User: The target is the bacterial RelE/StbE replicon stabilization toxin: MSKDNTHKITWTNKAQKDLRKIPINNVKQILIKIDELEHPRNKWSKKIEKLAKHQYDYRMRVGNYRVMFDLNKTAKIVHIEKIGKRDGNTY

The starting nanobody, numbered sequentially, is: QVQLVESGGGLVQAEGSLRLSCLVSGDTFSNARMGWYRQAPGKQREFVARIEILNVKFYADSVRGRFTISKDNSKKTLYLQMGSLQPEDTAVYYCRLQGYGEYWGQGTQVTVSS

This is the structural model for those sequences.
Amino acid sequence: MSKDNTHKITWTNKAQKDLRKIPINNVKQILIKIDELEHPRNKWSKKIEKLAKHQYDYRMRVGNYRVMFDLNKTAKIVHIEKIGKRDGNTY
Amino acid sequence: QVQLVESGGGLVQAEGSLRLSCLVSGDTFSNARMGWYRQAPGKQREFVARIEILNVKFYADSVRGRFTISKDNSKKTLYLQMGSLQPEDTAVYYCRLQGYGEYWGQGTQVTVSS
Repeated sequence: MSKDNTHKITWTNKAQKDLRKIPINNVKQILIKIDELEHPRNKWSKKIEKLAKHQYDYRMRVGNYRVMFDLNKTAKIVHIEKIGKRDGNTY
Repeated sequence: QVQLVESGGGLVQAEGSLRLSCLVSGDTFSNARMGWYRQAPGKQREFVARIEILNVKFYADSVRGRFTISKDNSKKTLYLQMGSLQPEDTAVYYCRLQGYGEYWGQGTQVTVSS
């Protein structure tokens, strides 16, 4: 069934710990944008960039945050590896 | 293979309460993205509530403050506690799970009389 051919979203322990450090309003925005990753790659927006020479396959921008993830296309799994801020801070 | 079975619907008077349950069988439940949708006769199916990782919850504006979504990982059950029910809440309520595809339950009828 083609409509049901979506990606499963999974999370590493690291990514879950990252989410716990992020203010709830930003977590909600990140989770809303992760809906996009459930769709086939050809429907992903410009906010999602394939990375070359990097340990992660992709980066998705959500405000000041970056969601790093890998795609296993055969298994249809998006594996969220890490969530960090786009800009560093002094603390 | 994933199956969703809703229960808890019925007839209730306005201002009453109901608790819907959605039993999930099959694959993993714990970090699944799950929610409730409803469809009144002649209308499109609409979002009601969703629960995400870390128990982050989203609600439609029309139900915020009156409905509470929750889940019990040990029972693999998603809940919708509906309070202060009004006739406009009358609909078939559907459980939804997103994973290796999109899974829906058969629906449970909620009817709120005035």

Reply: All structures and binding changes here come from computation, not laboratory measurement.

User: Is the interaction likely to be reinforced by changing the binder's Arg50 to Val?

Reply: No, likely greatly undermined. Arg50, in CDR2, forms a salt bridge with target Asp35, which valine cannot do. The candidate has no reliable pose, leaving the cause uncertain. The starting design remains the baseline.

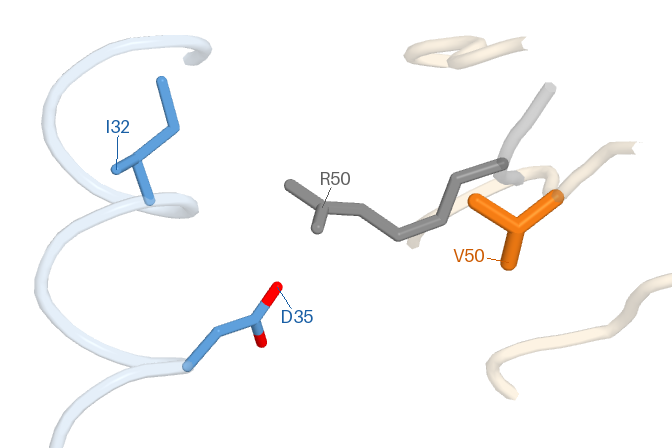
Arg50 to Val near target Ile32 and Asp35, with the old side chain gray, the new orange and target residues blue. Each close-up shows one of several predicted models, with close polar atoms joined by dashes; the text counts only contacts that most of the models share.

User: Classify the effect of Arg33 to Ser with Leu54 to Ile.

Reply: Predicted to be about neutral, so the baseline stays. In CDR1, serine gives up Arg33's salt bridges to target Asp35 and Glu38, and Arg50's bridge also disappears. Ile54, in CDR2, still rests against target Leu19 and Arg20. A new hydrogen bond from the binder's Lys57 backbone to target Lys28 may partly compensate.

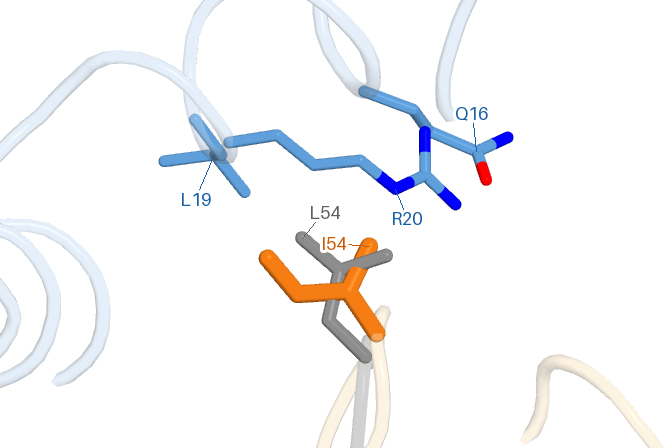
Leu54 to Ile near target Gln16, Leu19 and Arg20.

User: Characterise the outcome of Arg50 to Lys with Gly99 to Arg.

Reply: Impaired binding is predicted, and neither is kept. Lysine preserves the charge facing target Asp35, while arginine adds bulk where CDR3 grazes target His7 and Lys8. Without a dependable pose, contacts cannot explain the decline.

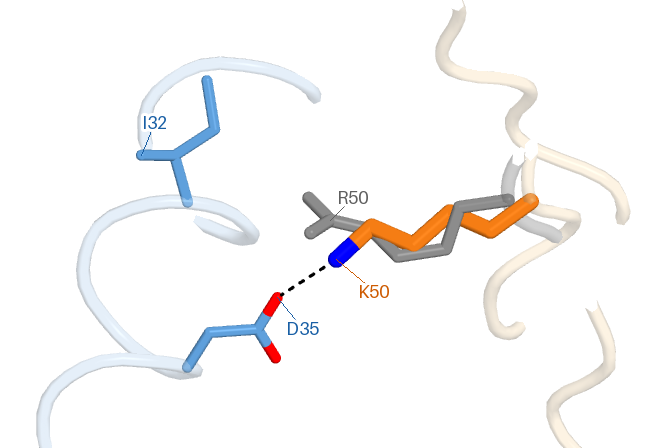
Arg50 to Lys near target Ile32 and Asp35.

User: Explain what Arg33 to Lys, Gln98 to Arg and Glu102 to Asp do together.

Reply: They enhance predicted binding and become the baseline. Lys33 retains both salt bridges. In CDR3, Gln98 merely lies against target Glu38, whereas Arg98 pairs with its charge and hydrogen-bonds to target Thr6. The shorter Asp102 may ease repulsion from target Asp4. Their individual contributions are unresolved.

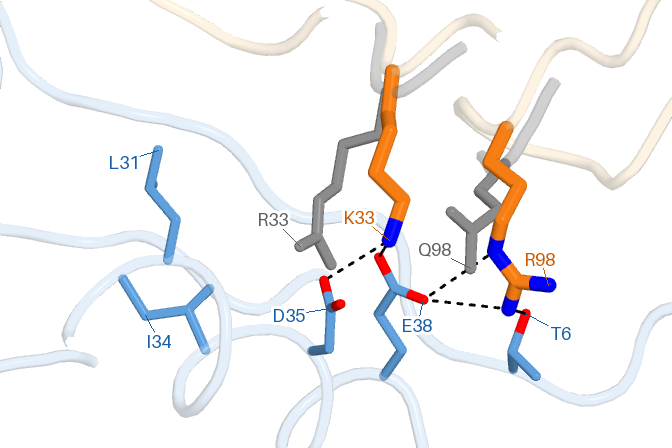
Arg33 to Lys and Gln98 to Arg near target Thr6, Leu31, Asp35 and Glu38.

User: Is Glu52 to Tyr likely to reinforce the interaction?

Reply: Yes, likely reinforced, and it joins the baseline. In CDR2, Glu52 holds a negative charge near target Asp35. Tyrosine keeps the contact with target Leu31 while packing against and hydrogen-bonding to Asp35. Replacing repulsion with a hydrogen bond apparently outweighs losing Arg50's salt bridge.

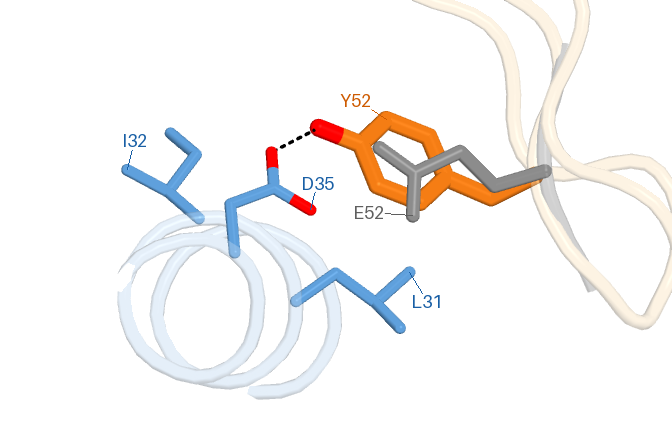
Glu52 to Tyr near target Leu31, Ile32 and Asp35.

User: How would you classify Lys33 to His with Gly101 to Leu?

Reply: Strongly detrimental in the prediction, so both are dropped. Histidine, usually uncharged, offers target Asp35 and Glu38 hydrogen bonds in place of salt bridges, a plausible cost. Leu101, in CDR3, only brushes target Asp4 and Thr6.

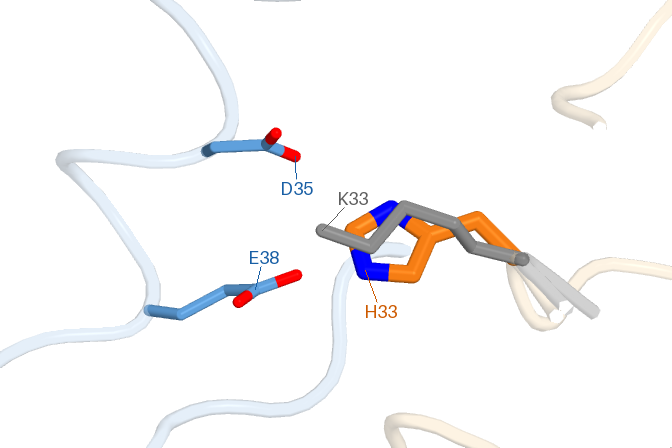
Lys33 to His near target Asp35 and Glu38.

User: Characterise the outcome of Tyr52 to Glu with Tyr100 to Glu.

Reply: Predicted binding is impaired, and the baseline stands. In CDR3, Glu100 swaps packing on target Lys8 for a salt bridge, and Arg50's bridge returns. However, Glu52 again sets like charges together at target Asp35, which probably outweighs those gains.

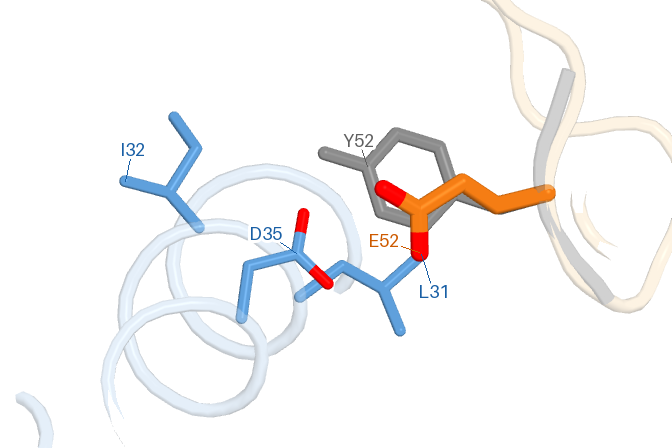
Tyr52 to Glu near target Leu31, Ile32 and Asp35.

User: What do Tyr52 to Trp, Ile53 to Val and Tyr100 to Leu do?

Reply: They greatly impair predicted binding and are discarded. Trp52 reaches target Ile9 and Trp11 but loses the hydrogen bond to Asp35. Val53 trades target Gln16 for Leu19 and Leu31, Leu100 scarcely meets target Lys8, and Arg98 now sits near that lysine's like charge. Extra hydrophobic contact seemingly cannot offset these changes.

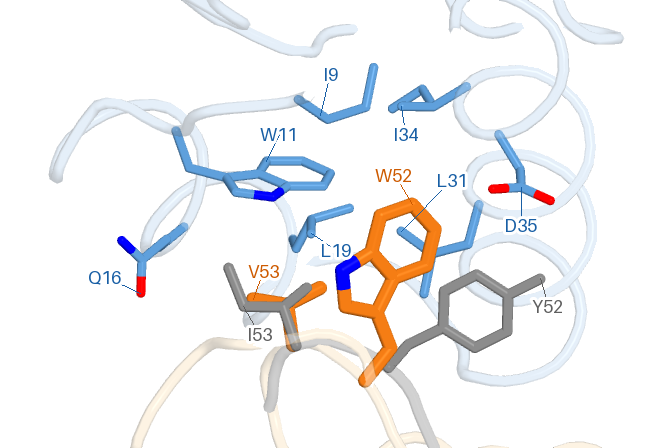
Tyr52 to Trp and Ile53 to Val near target Ile9, Trp11, Gln16, Leu19, Leu31 and Asp35.

User: Is Phe58 to Tyr likely to strengthen the interaction?

Reply: No, likely undermined, so Phe58 stays. Its ring lies against target Lys28 and Ile32. With tyrosine, both this residue and the binder's Val56 lose their packing on Lys28, although Arg50's bridge returns. The added hydroxyl may fit this nonpolar contact poorly.

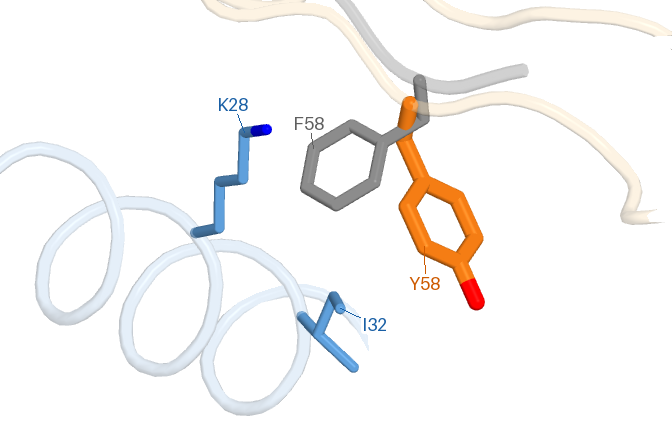
Phe58 to Tyr near target Lys28 and Ile32.

User: Classify the effect of Tyr100 to Gln with Gly101 to Leu.

Reply: Predicted to be enhancing, and both enter the baseline. Gln100 exchanges packing on target Lys8 for a hydrogen bond to the backbone of target Lys76. Leu101 only skims target Lys3. The new bond may anchor CDR3, though either substitution could contribute.

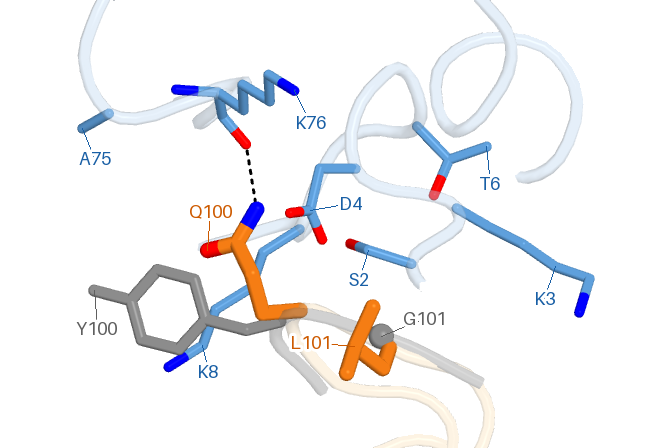
Tyr100 to Gln and Gly101 to Leu near target Lys3, Asp4, Lys8 and Lys76.

User: Characterise the outcome of Lys33 to Arg with Gly99 to Ser.

Reply: Greatly impaired binding is expected, so neither is retained. Arg33 makes the same contacts as lysine, and Ser99 hardly meets the target, but Gln100 loses its bond to target Lys76. Perhaps the loop needs glycine's flexibility.

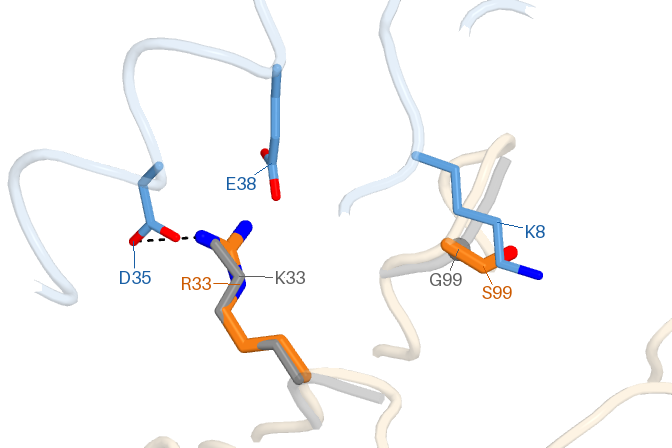
Lys33 to Arg and Gly99 to Ser near target Lys8, Asp35 and Glu38.

User: Explain what Tyr52 to Glu with Gln100 to Tyr does.

Reply: It sharply impairs predicted binding, and the baseline holds. The hydrogen bonds to target Asp35 and Lys76 both vanish, and Glu52 faces Asp35's negative charge again. Arg50's restored bridge and extra packing on target Leu31 appear insufficient to compensate.

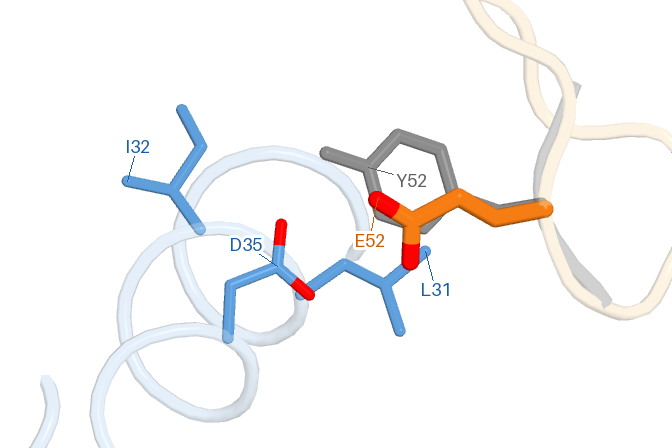
Tyr52 to Glu near target Leu31, Ile32 and Asp35.

User: Is Lys33 to Arg with Gln100 to Leu likely to reinforce the interaction?

Reply: No, likely greatly undermined, and both are set aside. Arg33 preserves the salt bridges. Leu100 leans on target Lys8, but its side chain cannot hydrogen-bond to target Lys76. That loss is a plausible cause, although arginine cannot be cleared.

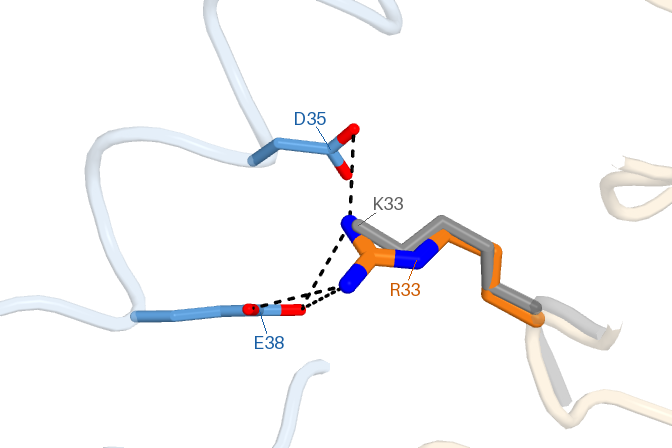
Lys33 to Arg near target Asp35 and Glu38.

User: Classify the effect of Leu54 to Phe.

Reply: Predicted to be strongly detrimental, so Leu54 stays. Phenylalanine keeps target Leu19 and Arg20 and adds Gln16, while Gln100 gains a bond to target Ala75's backbone. These contacts do not explain the decline, though the ring may be too bulky.

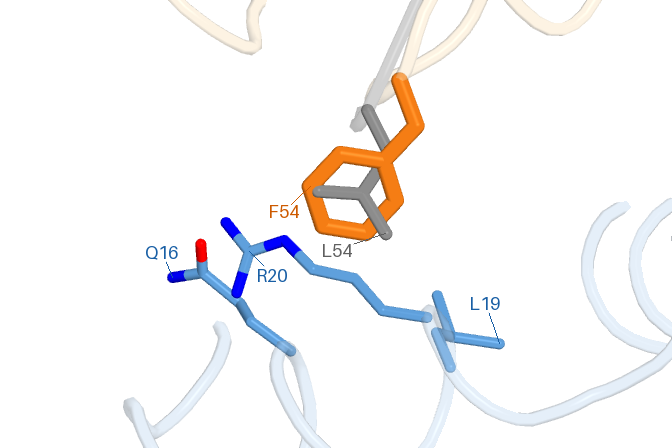
Leu54 to Phe near target Gln16, Leu19 and Arg20.

User: Characterise the outcome of Asp27 to Glu, Tyr52 to Gly and Leu101 to Pro.

Reply: Predicted binding is severely impaired, leaving the baseline unchanged. Glycine removes the side chain engaging target Leu31 and Asp35, and proline may distort CDR3. Asp27, in CDR1, has little target contact to lose. No trustworthy pose emerges, so these reasons are tentative.

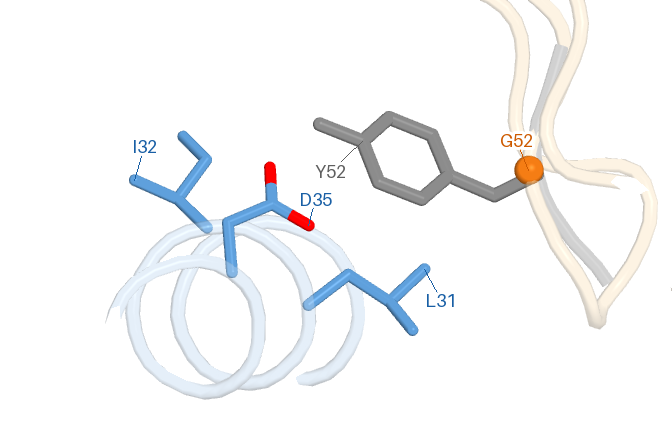
Tyr52 to Gly, laid onto the earlier design's pose, near target Leu31, Ile32 and Asp35.

User: What do Thr28 to Gln and Lys57 to Trp do?

Reply: They greatly impair predicted binding and are not kept. The binder's position 28 has no stable target contact either way. Trp57, in CDR2, gains a hydrogen bond from its backbone to target Lys28, but Gln100 loses its bond to target Lys76. Why that distant bond breaks is unclear.

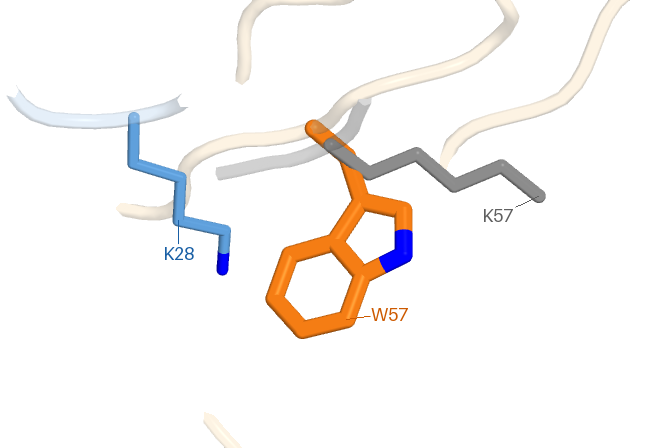
Lys57 to Trp near target Lys28.

User: Is Arg96 to Lys with Gln100 to Trp likely to reinforce the interaction?

Reply: Yes, likely reinforced, making this the baseline. Trp100 keeps the bond to target Lys76's backbone, adds one to Ala75's, and bonds through its own backbone to target Thr6. It also packs against target Lys8, Lys76 and Ile77. Position 96 makes no consistent contact, so tryptophan's broad ring and hydrogen-bond donor probably drive the gain, though this substitution is not isolated.

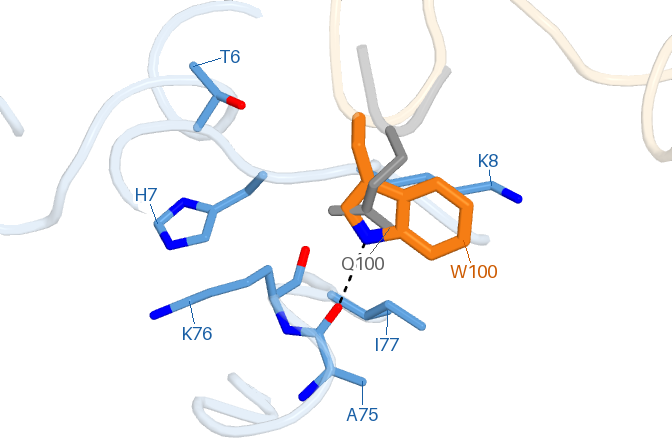
Gln100 to Trp near target Thr6, His7, Lys8, Ala75, Lys76 and Ile77.

User: Which design is best overall, and what does this target want?

Reply: The latest candidate is best, with a confidently modelled interface and far better predicted binding than the start. It carries Lys33, Tyr52, Lys96, Arg98, Trp100, Leu101 and Asp102: QVQLVESGGGLVQAEGSLRLSCLVSGDTFSNAKMGWYRQAPGKQREFVARIYILNVKFYADSVRGRFTISKDNSKKTLYLQMGSLQPEDTAVYYCKLRGWLDYWGQGTQVTVSS

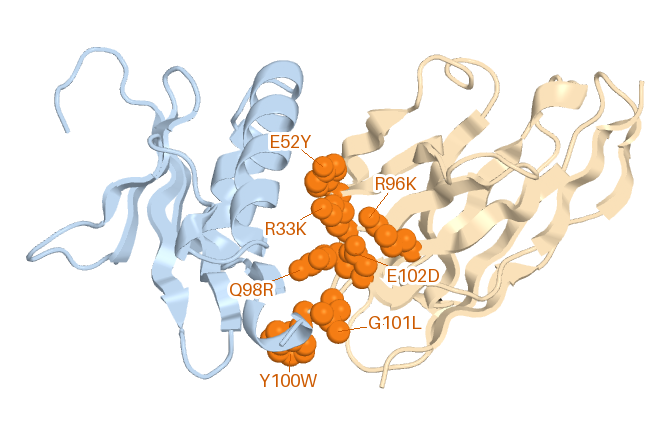
The final complex, with the target pale blue, the binder pale orange and side chains differing from the start as orange spheres.

The predictions favor positive side chains at binder positions 33 and 98 facing the acidic target residues Asp35 and Glu38, with Tyr52 donating a hydrogen bond to Asp35. They favor nonpolar Ile53, Leu54, Val56 and Phe58 covering target Trp11, Gln16, Leu19, Arg20, Ile24, Lys28, Leu31 and Ile32. At position 100, they favor a side chain that hydrogen-bonds to target Lys76's backbone, ideally tryptophan, which also packs there.

They disfavor negative charge at binder position 52, phenylalanine at 54, tyrosine at 58 and valine at 50, even though Arg50's salt bridge appears dispensable. Replacing Gly99 also looks risky, but appears only alongside other substitutions.